Interviewer: The target is the nascent polypeptide-associated complex protein from Thermoprotei.

Target sequence: MPSANPRELKRMMKRMGIDVKELSNVKSVIIELEGKEIVLSSPQVTIMKIQGQKVYQIIARSERVVDTEEMMVEEMAFSDEDVAFVMEQTGVSREKAIIALKEAGGDIAKAILKLTSGG

Starting nanobody, numbered sequentially: QVQLQESGGGLVQAGGSLRLSCAASGSDYFIFLWGWYRQAPGKEREFVATIVLTGRTYYADSVKGRFTISRDNAKNTVYLQMNSLKPEDTAVYYCAVLAMSLRNPGDISEYWGQGTQVTVSS

Designer: Every structure and binding outcome here is a computational prediction, with no assay behind it.

Interviewer: How would you describe the predicted impact of F32I, L98F and S109P on binding?

Designer: Negative, most likely, so the starting design remains the incumbent. Its CDR1 F32 rests on target M13 and M48, CDR3 L98 meets target L9, K10 and M13, and S109 only grazes target K10. The variant has no reliable pose. Reshaping two hydrophobic contacts may spoil the fit, but no single mutation can be blamed.

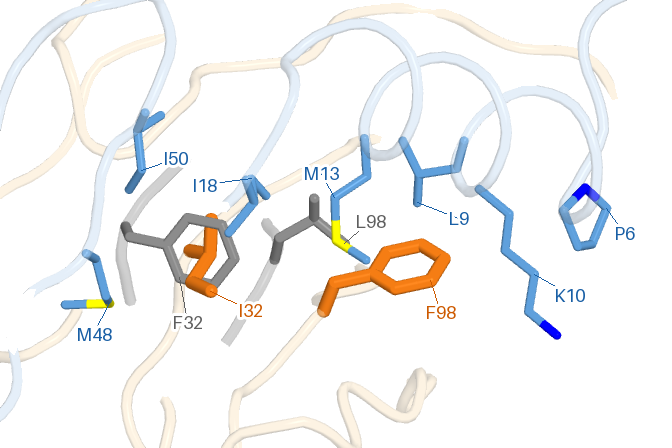
L98F and F32I near target L9, M13 and M48, with old side chains gray, new ones orange and target residues blue. Each close-up shows one of several predicted models, with close polar atoms joined by dashes; the description keeps to bonds found in a majority of the models.

Interviewer: Are L33Y and V52W favourable or unfavourable?

Designer: Neither; the prediction looks neutral, and the incumbent stays. CDR1 position 33 keeps target L9. In CDR2, tryptophan retains target I50 but trades M16 for M13 and Q51. The pose shifts and binder F47 and T50 lose their grip on target M12 and M16, so gains and losses may cancel.

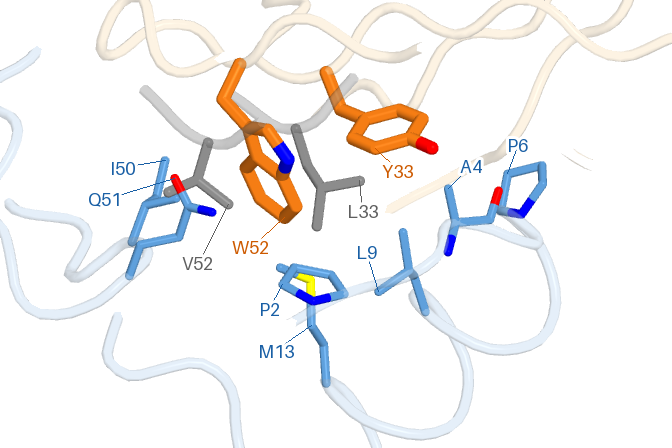
V52W and L33Y beside target L9, M13, I50 and Q51.

Interviewer: What do F30R and L98V do to the interaction?

Designer: They are predicted to loosen it, and are dropped. CDR1 F30 lies against target M48 and Q57, where arginine would put a charge beside methionine. Valine shortens the reach toward target L9 and M13. Either could matter, but the variant's placement is too uncertain to tell.

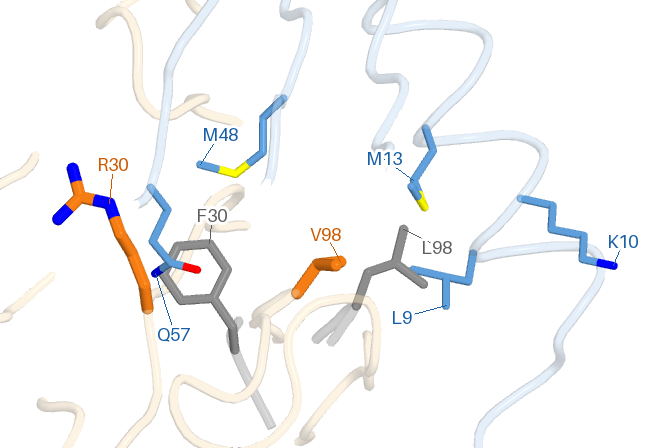
L98V and F30R near target L9, M13, M48 and Q57.

Interviewer: What affinity change is expected for L53N with L98F?

Designer: A predicted decrease, so neither is kept. CDR2 L53 covers target M48 and V55, a greasy patch that would offer asparagine little. Again a variant lacking L98 has no trustworthy pose, though the accompanying mutation clouds the cause.

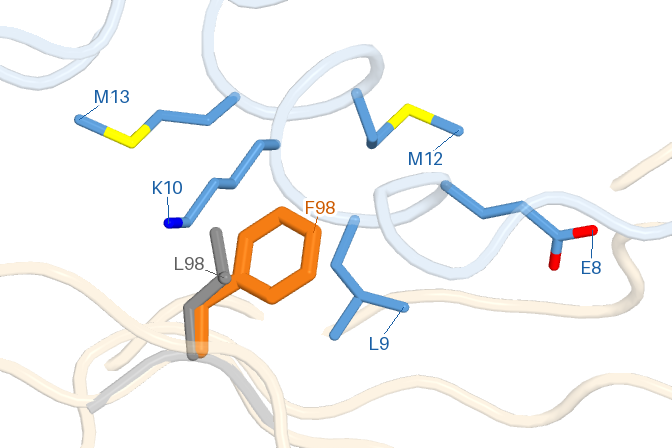
L98F laid onto the earlier design's pose, near target L9, K10 and M13.

Interviewer: Relative to the incumbent, would V52T be expected to raise or lower binding?

Designer: Neither; it is predicted to leave binding about the same, and we keep valine. Threonine, similar in shape but more polar, holds target I50 and lets go of M16. Framework Y37 gains a hydrogen bond to the target's E8 backbone, while W112 loses target L9. Position 52 seems fairly tolerant.

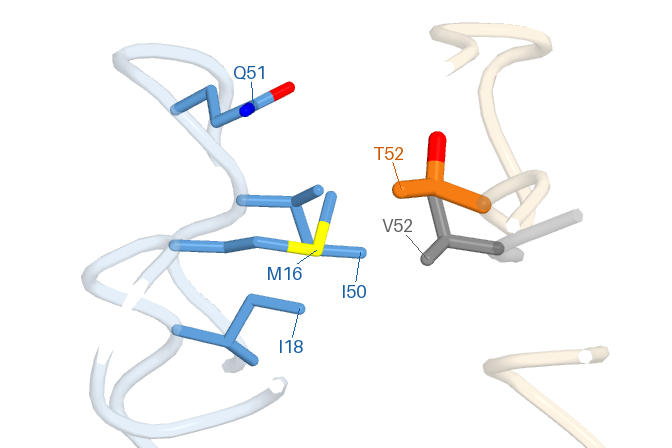
V52T beside target M16, I18, I50 and Q51.

Interviewer: How would you describe the predicted impact of Y58E and L102N?

Designer: Positive, most likely, making this the incumbent. CDR2 position 58 gives up its hydrogen bond to target Q51 for a salt bridge with R15, while still touching M16. In CDR3, asparagine keeps target I59 and hydrogen-bonds to Q57, where leucine had a backbone bond to Q44. Both plausibly match polar partners beside the hydrophobic surface, but their shares can't be separated.

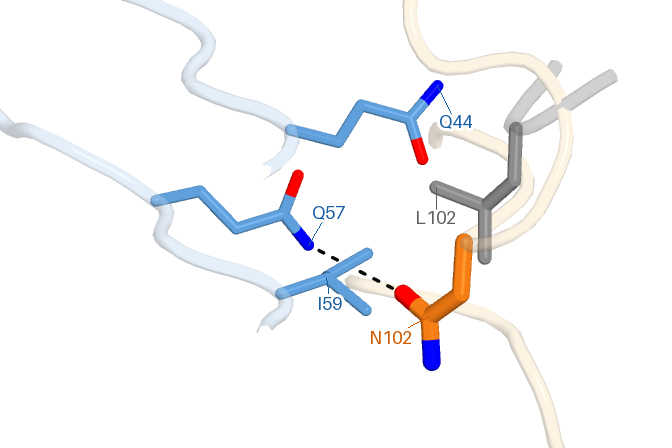
L102N beside target Q44, Q57 and I59.

Interviewer: Is R56G favourable or unfavourable?

Designer: Favourable in the prediction, and it carries forward. CDR2 R56 touches and hydrogen-bonds to target Q51, whereas glycine only brushes Q51 and M16. Meanwhile binder L53 gains contact with target I50. Perhaps removing a bulky charge lets the loop settle, outweighing the lost bond.

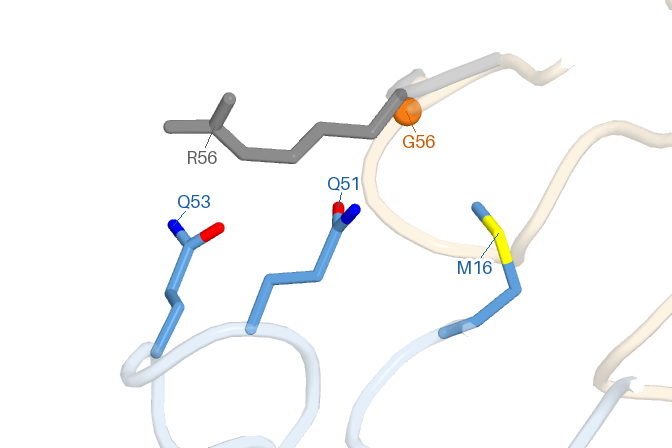
R56G near target M16, Q51 and Q53.

Interviewer: What do F30Y, V52A and E58P do to the interaction?

Designer: They loosen it in the model, so the incumbent stands. Tyrosine preserves the contacts with target M48 and Q57. Alanine, however, largely withdraws from the M16, I18 and I50 patch that valine covers on the target, and proline cannot make the salt bridge to R15. Those two losses are the likelier causes.

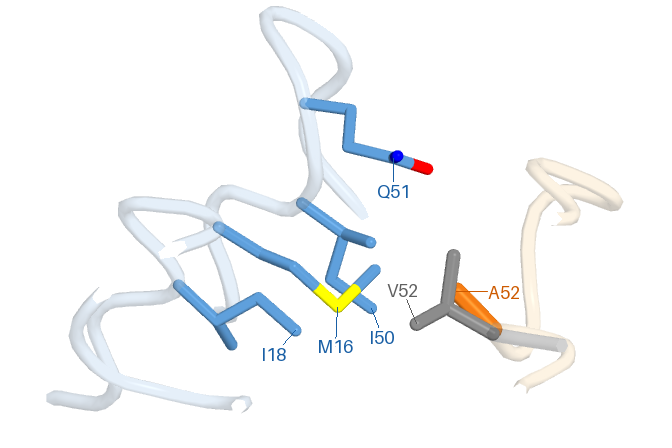
V52A near target M16, I18, I50 and Q51.

Interviewer: What affinity change is expected for F32Q, L98F and E110L?

Designer: A large predicted decrease, with no dependable pose, and all are discarded. Glutamine puts a polar group where F32 meets target M13, I18 and M48, and the L98 contact is disturbed again. CDR3 E110 hydrogen-bonds to the target's backbone at E8 and L9. A carboxylate suits exposed amides at the start of a helix, which a leucine side chain cannot satisfy.

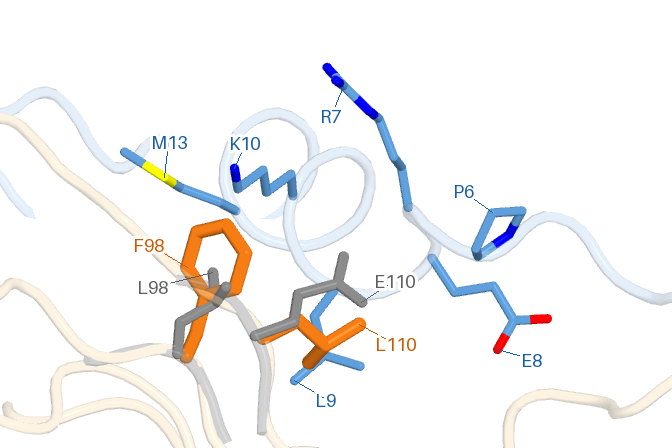
E110L and L98F laid onto the earlier design's pose, near target E8, L9, K10 and M13.

Interviewer: Would L53G, P105D and I108V be expected to raise or lower binding?

Designer: They are predicted to lower it sharply, so we keep none. Binder L53 touches target I50, and CDR3 P105 touches target T46. I108 lies on target M13 and V20, with a backbone bond to K10. The mutations shrink two hydrophobic side chains and replace a rigid proline with a charge. That may undermine both loops, although no credible pose emerges to show it.

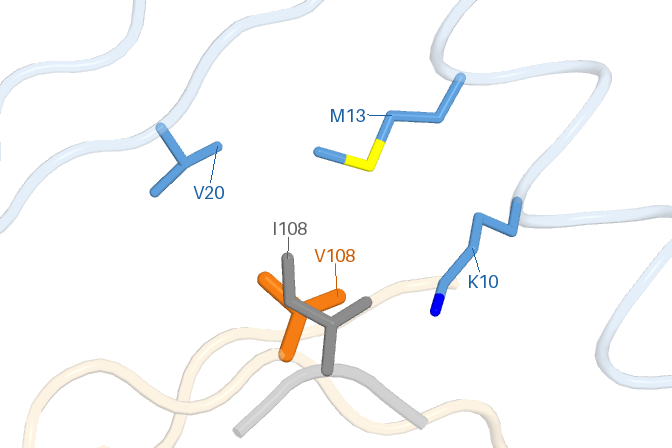
I108V near target K10, M13 and V20.

Interviewer: How would you describe the predicted impact of T50S and P105Y?

Designer: Negative, most likely, leaving the incumbent in place. CDR2 serine keeps target M12 but loses M16. Tyrosine extends beyond target T46 to K21, E22 and Q44, and hydrogen-bonds to the E22 backbone. That wider footprint doesn't explain the decline.

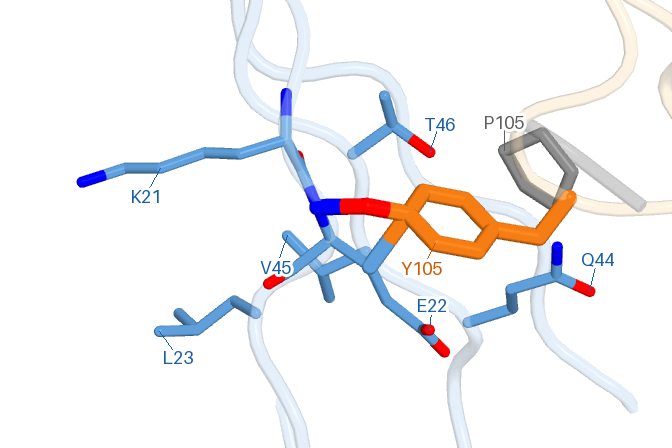
P105Y beside target K21, E22, Q44 and T46.

Interviewer: Are I31T, P105Y and G106R favourable or unfavourable?

Designer: Favourable, by prediction, giving a new incumbent. This time Y105 leaves target T46 and lies along V20, K21 and E22, a strand whose side chains offer a ring some nonpolar surface. CDR1 position 31 and CDR3 position 106 have no lasting contact before or after, but could shape their loops. Given the previous round, tyrosine's value seems to depend on context.

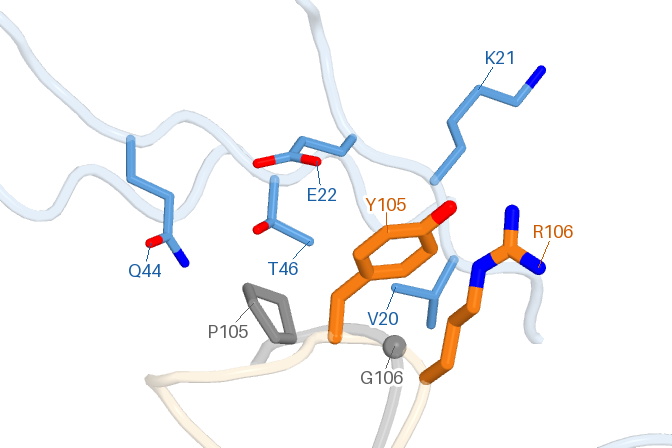
P105Y and G106R near target V20, K21 and E22.

Interviewer: What do V97G, L98F and M100N do to the interaction?

Designer: They loosen it greatly in the prediction, and the incumbent stays. In CDR3, glycine loses valine's faint touch on target L9. Phenylalanine keeps L9 and reaches A4, but abandons K10 and M13. Asparagine swaps methionine's packing on target T46 and M48 for a hydrogen bond to Q57. Binder F30 and L33 also lose hydrophobic contacts, and one bond is probably poor compensation.

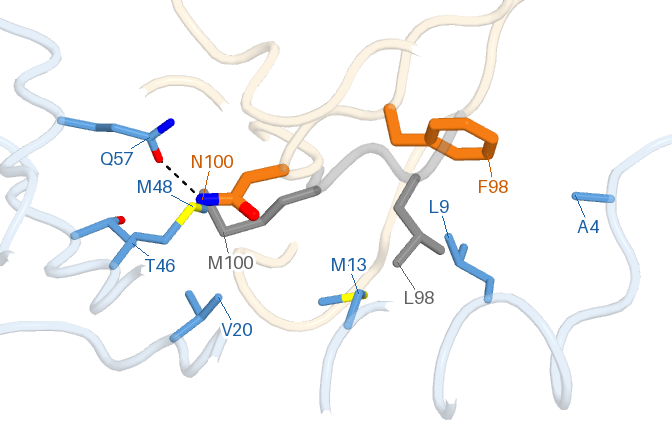
M100N and L98F near target L9, M13, T46, M48 and Q57.

Interviewer: What affinity change is expected for F30W, T50S and S109P?

Designer: A predicted increase, and all three are adopted. Tryptophan keeps target M48 and Q57 and adds V55, so its larger ring seems to suit that strand surface. Serine again holds only target M12, losing M16. Proline, replacing a serine with no steady contact, skims target K10 and may stiffen CDR3. Binder W112 also gains target P6 and E8. Both T50S and S109P appeared in losing variants, so the credit belongs to the combination.

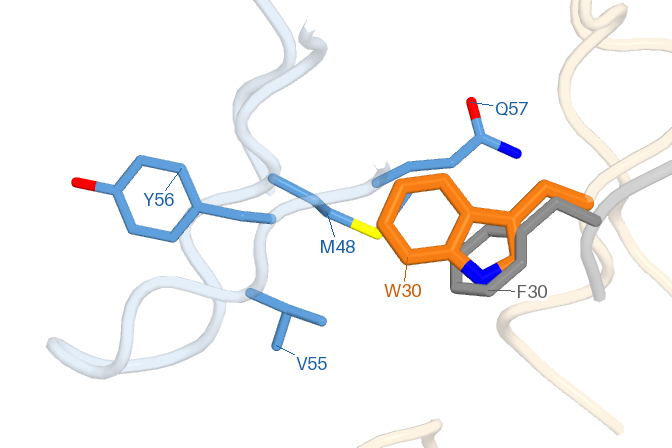
F30W beside target M48, V55 and Q57.

Interviewer: Relative to the incumbent, would P109L be expected to raise or lower binding?

Designer: Lower it, according to the prediction, so proline stays. Both residues scarcely reach target K10. Elsewhere, binder W112 loses target P6, although E110 picks it up and W30 gains target T46. With so little direct contact, I infer that proline helps through loop shape.

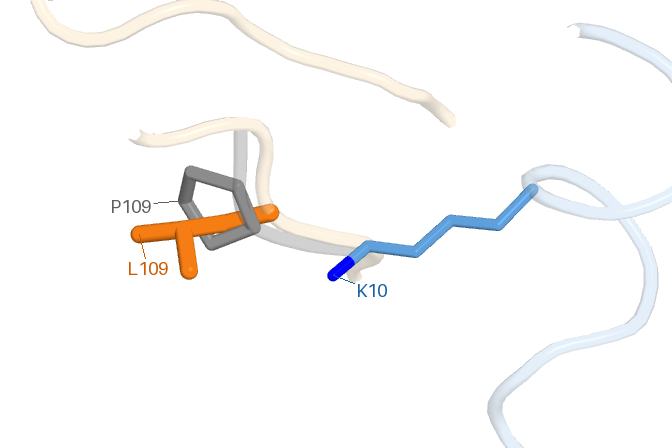
P109L near target K10.

Interviewer: Which design comes out best overall?

Designer: The incumbent carrying F30W, I31T, T50S, R56G, Y58E, L102N, P105Y, G106R and S109P. It is predicted to bind far better than the start, with a confidently modelled interface.

Its sequence is: QVQLQESGGGLVQAGGSLRLSCAASGSDYWTFLWGWYRQAPGKEREFVASIVLTGGTEYADSVKGRFTISRDNAKNTVYLQMNSLKPEDTAVYYCAVLAMSNRNYRDIPEYWGQGTQVTVSS

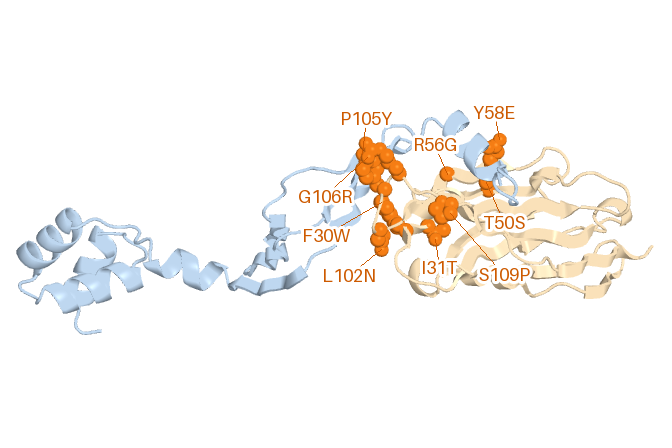
The final complex, with the target pale blue, the binder pale orange and side chains that differ from the start as orange spheres.

Interviewer: What does this target want from a binder?

Designer: The predictions favor hydrophobic coverage of both its helix and its strands. Binder L33, Y37, F47, L98 and I108 cover target L9, M12 and M13, while F32 spans target M13, I18 and M48. On the strands, they favor a large aromatic at binder position 30, nonpolar bulk at 53 and 100, and valine or a similar shape at 52. Tyrosine suits 105 in the right context.

Around that core, they favor matched polar groups: binder E58 for target R15, N102 for target Q57, and E110 for the target's E8 to K10 backbone. Glycine at 56 beats arginine and proline at 109 beats leucine, despite little direct contact.

Avoid stripping bulk from the core or making it polar, and be wary of replacing L98. Every variant that replaces it is predicted to bind worse, although each carries other mutations too.